Side chain substitutions in a minibinder for a PadR family regulator

The target is a bacterial DNA-binding transcriptional regulator of the PadR family: MREFLRGAVRLHILHHAAEQEIHGAWMTEELARHGYAISPGTLYPTLHRLEAEGLLTSEQRTVDGRVRRVYRATEAGRAALAEDRRALAELARELLPDLD

The starting design is a minibinder of 80 residues: MSKAEKFLDAIANGKPENSFESLWLLYSYVMTKLEIMAAEEELRRTSSESRREYLIGMIDFLSRRAAYLRERLKEIMAAQ

A model of the two together, with the target as the first chain:
Amino acid sequence: MREFLRGAVRLHILHHAAEQEIHGAWMTEELARHGYAISPGTLYPTLHRLEAEGLLTSEQRTVDGRVRRVYRATEAGRAALAEDRRALAELARELLPDLD
Amino acid sequence: MSKAEKFLDAIANGKPENSFESLWLLYSYVMTKLEIMAAEEELRRTSSESRREYLIGMIDFLSRRAAYLRERLKEIMAAQ
């Protein structure tokens, strides 16, 4: 169960950060849309860890009078997402021959 | 190439723009199937009747979820 949640959170973050800049509040709502109520105490350390690993980069911006930290994927982050996609597809081929 | 192979290839290669929903559904389906397999393995090793009853119920619930996800994936593959 915890492994499922970690994979879901990582996948959402990397996918969306590769397409656009994201921030914590937006990501919280996005995960909730897929049934995962994540706490700030879990989400923000995950974002920080991905940035420390070089998969995300961030900067502070003032948007509508509020200071927000926005994240986006680095080239390493895009490569990690591609690797995750390939691993998922490979596992699906092996475990799910009845998808036809 | 089958529809399933085309779909899985598109997932692996990051195509097209609606791919997040497809990626998410596939992830959810695969993880649900793995959870069923783990529960079935535990059921084979477990002699406690109350634990076995719990596992049977969990497998039934997860199997219904997997069936729903499979139908959603088939709809996406048909639309490609």

The binder's second helix lies across a site that runs from the target's His12, His15, His16, His34 and Tyr36 to a hydrophobic stretch around its Phe4, Leu88, Ala92, Leu95 and Leu96. The first helix meets target Arg85, and both the first and third reach the target's tail, Asp98 to Asp100. Every structure and effect on binding here is a computed estimate, plausible perhaps, but never measured. Each variant is made from, and compared with, the parent sequence, meaning the best design so far.

Is the Leu8Phe + Gly14Ser + Phe20Pro + Leu26Tyr variant predicted to bind the target more tightly than the parent sequence? No, far more weakly, and it cannot be placed reliably on the target. In the parent, binder Leu8 and Leu26 both rest against target Ala92, where aromatic rings may not fit. Proline also removes the Phe20 ring that covers target His12, His15 and His16.

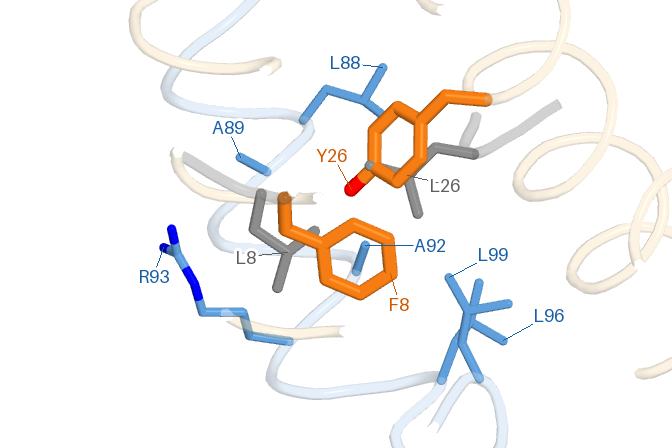
Leu26Tyr and Leu8Phe near target Leu88, Ala92 and Arg93, with old side chains in gray, new ones in orange and target residues in blue. The close-ups each come from a single predicted structure, whose polar contacts are dashed; the description keeps to bonds found in a majority of the models.

Does Ala10Ser + Ser47Thr + Ser50Arg + Arg70Lys make this a weaker binder? No, predicted binding is about the same, and the parent stays. The new residues at 10, 47 and 50 make no lasting contact with the target. Binder Lys70 gives up arginine's hydrogen bond to the backbone of target Asp98, but its positive charge preserves the salt bridge.

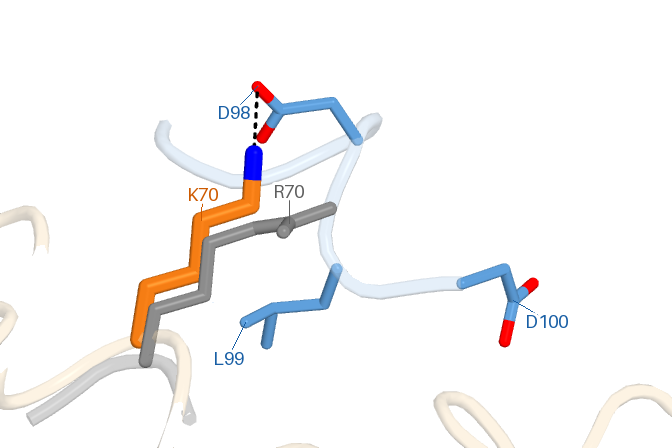
Arg70Lys beside target Asp98, Leu99 and Asp100.

For predicted binding, is Tyr27Phe + Tyr29Ile an upgrade or a downgrade? An upgrade, and it becomes the parent sequence. Without its hydroxyl, the binder's ring at 27 loses a hydrogen bond to the backbone of target Phe4 but still lies against Gly7, Ala8, Leu11 and Leu88, a nonpolar patch that plausibly suits phenylalanine. Binder Ile29 keeps target Leu96 and lets go of Leu99. Either substitution could be responsible.

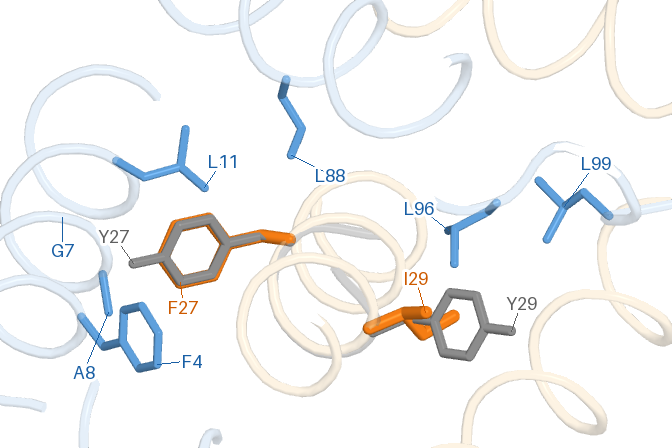
Tyr27Phe and Tyr29Ile with target Phe4, Ala8, Leu11, Leu88 and Leu96.

Before Ser2Asn + Phe20Asn + Trp24Met + Phe27Leu goes on an order sheet, is it expected to hurt binding? Yes, binding suffers in the prediction. Binder Asn20 gains a hydrogen bond to target His15, but Met24 loses target Ala8 and Tyr36, and Leu27 no longer reaches target Gly7 or Leu11. Removing these aromatic rings together probably leaves the site less well filled.

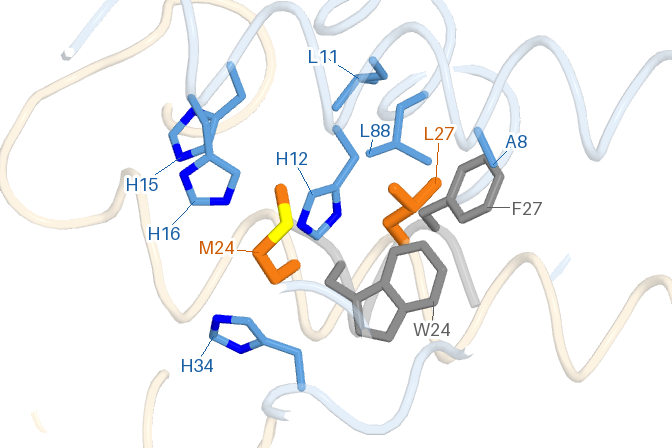
Phe27Leu and Trp24Met with target Ala8, His12, His34 and Leu88.

Does Phe20Thr + Trp24Tyr bind more tightly than the parent? No, modelled binding is essentially unchanged, so neither substitution is kept. Binder Thr20 hydrogen bonds to target His15, while Tyr24 bonds to target His16 and keeps a ring against His12, His34 and Tyr36. These polar contacts may offset the loss of phenylalanine's broad surface.

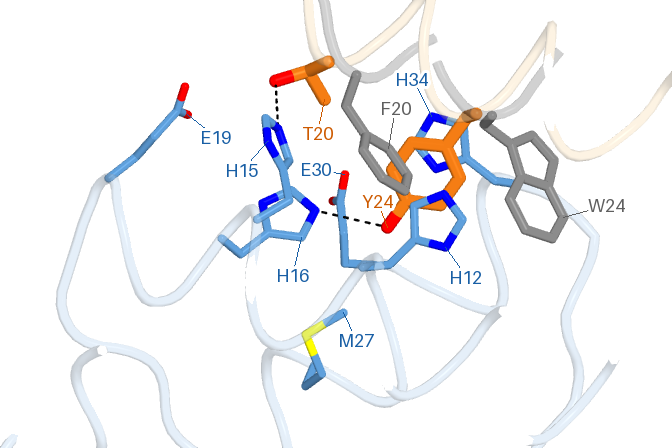
Trp24Tyr and Phe20Thr among target His12, His15, His16 and His34.

Does Ala4Val + Ala10Leu + Ile29Gln + Leu73Val weaken the binder? Yes, predicted binding is much weaker. The shorter Val73 only grazes target Leu99, binder Met77 loses that leucine altogether, and binder Ser2 loses its hydrogen bond to target Asp100. Gln29 also sets a polar amide against target Leu96. A looser hold on this end of the target is a likely cause.

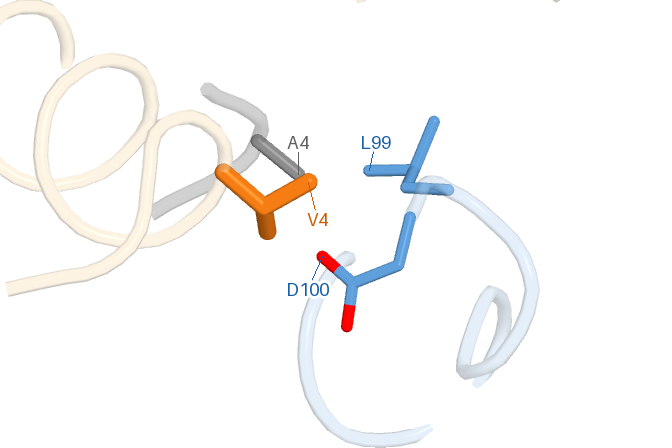
Ala4Val beside target Leu99 and Asp100.

Is Phe20Gln + Leu23Trp + Leu26Tyr + Met31Leu a step up or down in predicted binding? A long step down, with no dependable model of the complex. In the parent, binder Leu23 fits against target Leu11 and Arg85, and binder Leu26 against target Leu88 and Ala92. Large rings here might hold the helix away from the site.

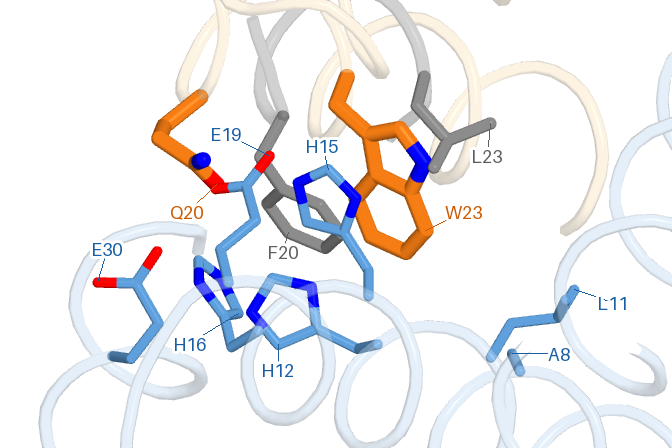
Phe20Gln and Leu23Trp near target Leu11, His12, His15 and His16.

Would Phe20Leu + Leu73Asp hurt binding? Yes, severely in the prediction, which finds no convincing bound arrangement. The binder gives up its Phe20 ring on the target's histidines and puts a negative charge where Leu73 touches target Leu99. Aspartate seems a poor match for that leucine and the acidic residues flanking it, though its effect is not isolated.

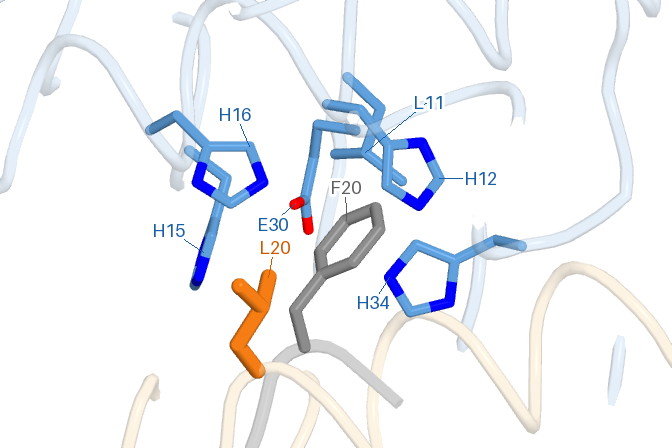
Phe20Leu with target His12, His15, His16 and His34.

Does Ala4Leu + Leu26Pro + Phe27Ile + Leu34His tighten binding? No, computed binding is far weaker, and the binder's placement is uncertain. The parent's Leu26, Phe27 and Leu34 all cover target leucines. Proline lacks the backbone NH that a helix needs, so at 26 it could distort the main binding helix.

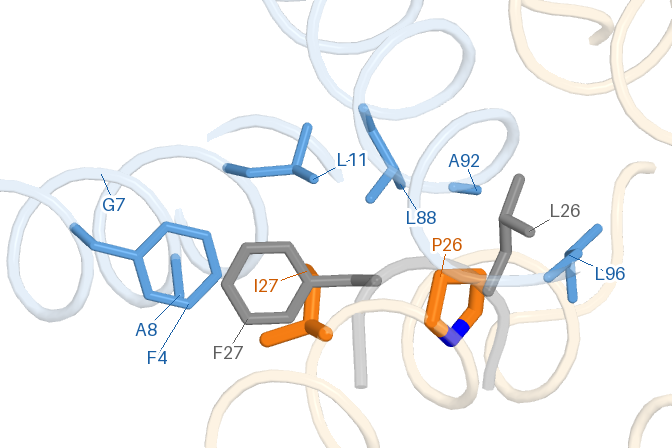
Phe27Ile and Leu26Pro near target Ala8, Leu11, Leu88 and Ala92.

Does Asp9Val + Leu34Lys + Arg70His + Leu73Phe make a weaker binder? Yes, it is predicted to be weaker. Binder Lys34 gains a salt bridge to target Glu3, but His70 loses the one to target Asp98 and bonds to the Leu99 backbone instead. Binder Phe73 stays on that leucine while Met77 comes off it. The new charge pair apparently cannot make up for the other changes.

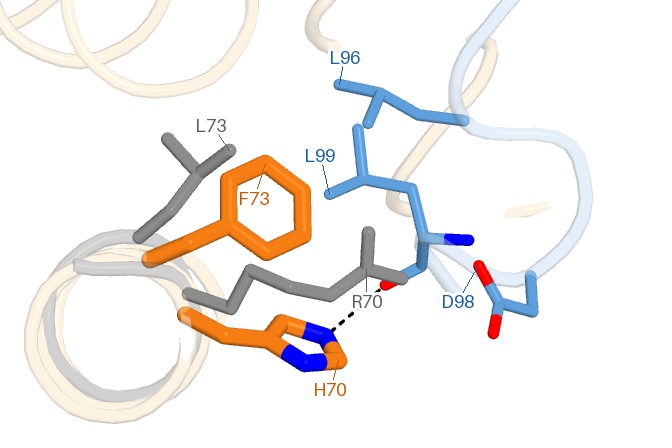
Arg70His and Leu73Phe with target Leu96, Asp98 and Leu99.

Is Phe20Ser + Trp24Tyr + Phe27Ser + Lys74Arg an upgrade or a downgrade? A predicted upgrade, and all four substitutions enter the parent sequence. Binder Ser20 hydrogen bonds to target His15, and Tyr24 to target His16. Ser27 trades most of phenylalanine's nonpolar contacts for hydrogen bonds to target His12 and Tyr36, while Arg74 only brushes the tail. Histidines can donate or accept hydrogen bonds, making hydroxyls natural partners. Since similar changes at 20 and 24 were neutral earlier, Ser27 may contribute, but it is never tested alone.

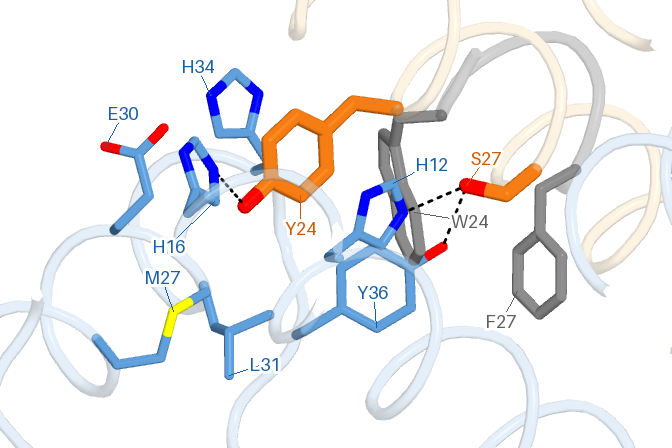
Trp24Tyr and Phe27Ser with target His12, His16, His34 and Tyr36.

Is there a cost to Lys3Arg + Lys15Trp + Tyr24Thr + Arg70Asn? Yes, predicted binding suffers badly. Binder Thr24 bonds to target His12 but loses His16 and Glu30, and binder Ser27 loses its bonds to target His12 and Tyr36. Asn70 also drops the bond to the backbone of target Asp98. The ring at 24 may help support the surrounding polar network.

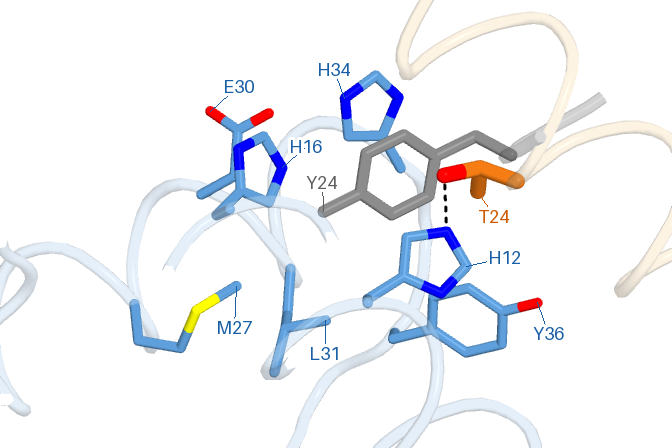
Tyr24Thr with target His12, His16, Glu30 and Tyr36.

Does Ser19Pro + Ser28Gly + Ile29Leu + Met31Ile bind more tightly than the parent? Yes, it is predicted to, and it becomes the parent sequence. Binder Leu29 retains target Leu96, Ile31 retains target Phe4 and Tyr36, and Pro19 and Gly28 hardly meet the target. Elsewhere, the backbones of binder Ala10 and Gly14 gain hydrogen bonds to target Arg85. The substituted residues' own contacts do not explain the gain.

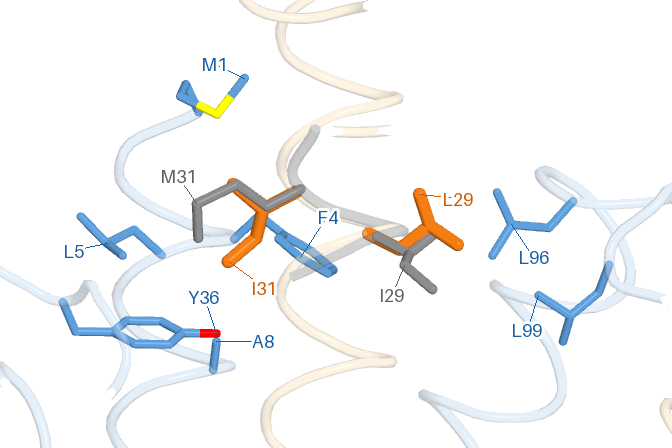
Met31Ile and Ile29Leu with target Phe4, Tyr36 and Leu96.

Does Ala4Val + Ser20His + Ser27Tyr + Arg74Tyr weaken binding? Yes, by a wide margin in the prediction. Binder His20 adds a hydrogen bond to target Glu19, and Tyr27 returns to the nonpolar patch around target Ala8. However, serine's bonds to target His12 and Tyr36 disappear, as do the recently gained bonds to target Arg85. The bulkier residues may shift how the binder sits.

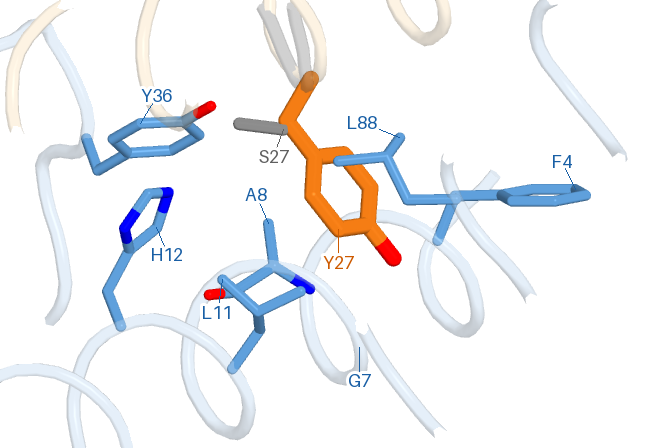
Ser27Tyr among target Ala8, Leu11, His12 and Tyr36.

Is Ala12Leu + Gly28Asp + Lys33Arg + Leu34Phe an upgrade or a downgrade? A large predicted downgrade. The substituted positions mostly keep their partners, although binder Phe34 loses target Met1. Other binder residues lose contacts with target Glu30, Arg85 and Leu99. All four replacements are larger, so crowding is possible, but the contacts identify no clear culprit.

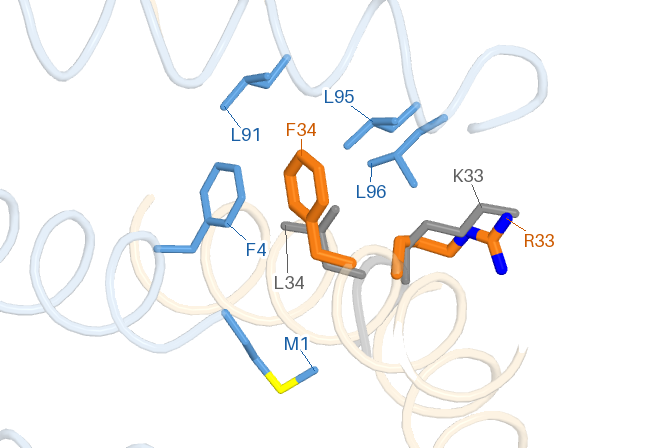
Leu34Phe and Lys33Arg with target Met1, Phe4, Leu95 and Leu96.

Would Glu5Lys + Leu8Ala + Ala12Leu + Leu23Gly hurt binding? Yes, computed binding falls sharply, and no trustworthy complex emerges. The parent's Leu8 touches target Arg93 and Leu99, and its Leu23 touches target Leu11 and His15. Trimming both probably leaves gaps, and glycine may also loosen the second helix.

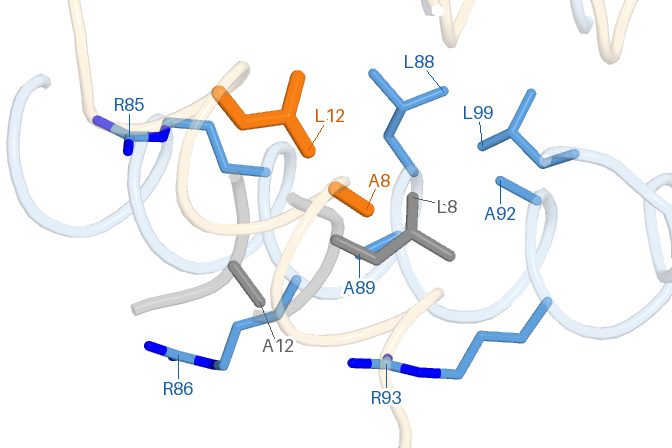
Ala12Leu and Leu8Ala, laid onto the parent's pose, near target Arg86, Arg93 and Leu99.

Is Asp9Ala + Ala10Val + Tyr24Glu + Ile31Leu a tighter binder than the parent? No, it is predicted to be far weaker. Binder Glu24 hydrogen bonds to target His16 and His34, but loses Tyr36 and sits close to target Glu30, where the like charges presumably repel. The bonds from binder positions 10 and 20 to target Arg85 and His15 also vanish.

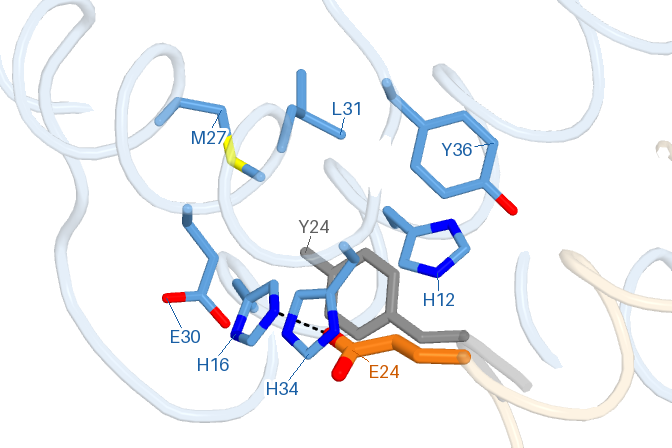
Tyr24Glu with target His16, Glu30, His34 and Tyr36.

Does Glu5Gln + Ile11Tyr make this a weaker binder? Yes, modelled binding is weaker. Binder position 5 has no stable target contact either way, which points toward Tyr11. Its ring lies against target Arg85 and Leu88, but the backbone bonds from binder positions 10, 11 and 14 to that arginine are lost, apparently a poor trade.

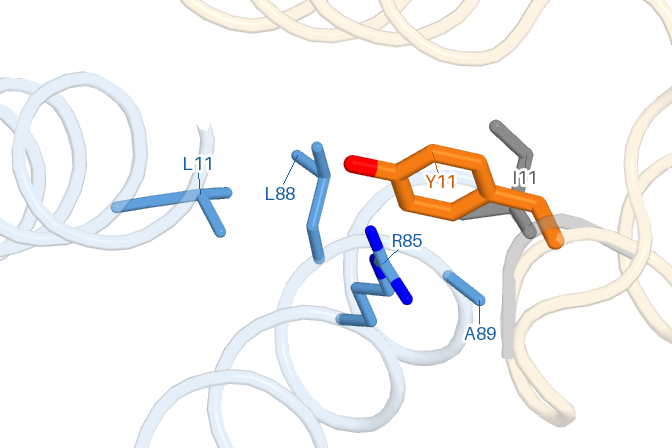
Ile11Tyr beside target Leu11, Arg85 and Leu88.

The best design overall differs from the start by Ser19Pro + Phe20Ser + Trp24Tyr + Tyr27Ser + Ser28Gly + Tyr29Leu + Met31Ile + Lys74Arg. It is predicted to bind far better, through a confidently modelled interface: MSKAEKFLDAIANGKPENPSESLYLLSGLVITKLEIMAAEEELRRTSSESRREYLIGMIDFLSRRAAYLRERLREIMAAQ

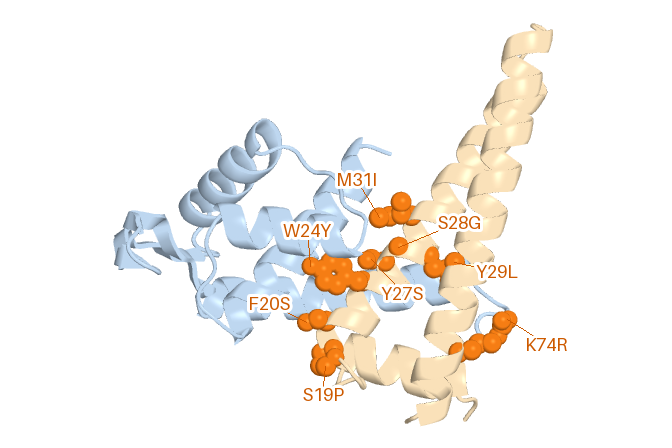
The whole final complex, with the target in pale blue, the binder in pale orange and side chains that differ from the start as orange spheres.

The predictions favor a binder that meets the target's histidines with hydroxyl groups: Ser20 for target His15, Tyr24 for target His16, and Ser27 for target His12 and Tyr36. These arrive together, so the evidence supports them as a set. Position 24 appears to need an aromatic ring, since variants carrying methionine, threonine or glutamate there all fare worse.

Elsewhere they favor mostly aliphatic side chains. Binder Leu23, Leu26, Leu29, Val30, Ile31 and Leu34 cover the target's Phe4 and leucines, while binder Ala4, Leu8 and Met77 gather around target Leu99. The binder's backbone at 10, 11 and 14 is best left within reach of target Arg85.

With the caution that every variant combines substitutions, the predictions argue against large rings at binder positions 11, 23 and 26, trimming Leu8 and Leu23, replacing Leu73, a proline at 26, and a negative charge next to target Glu30.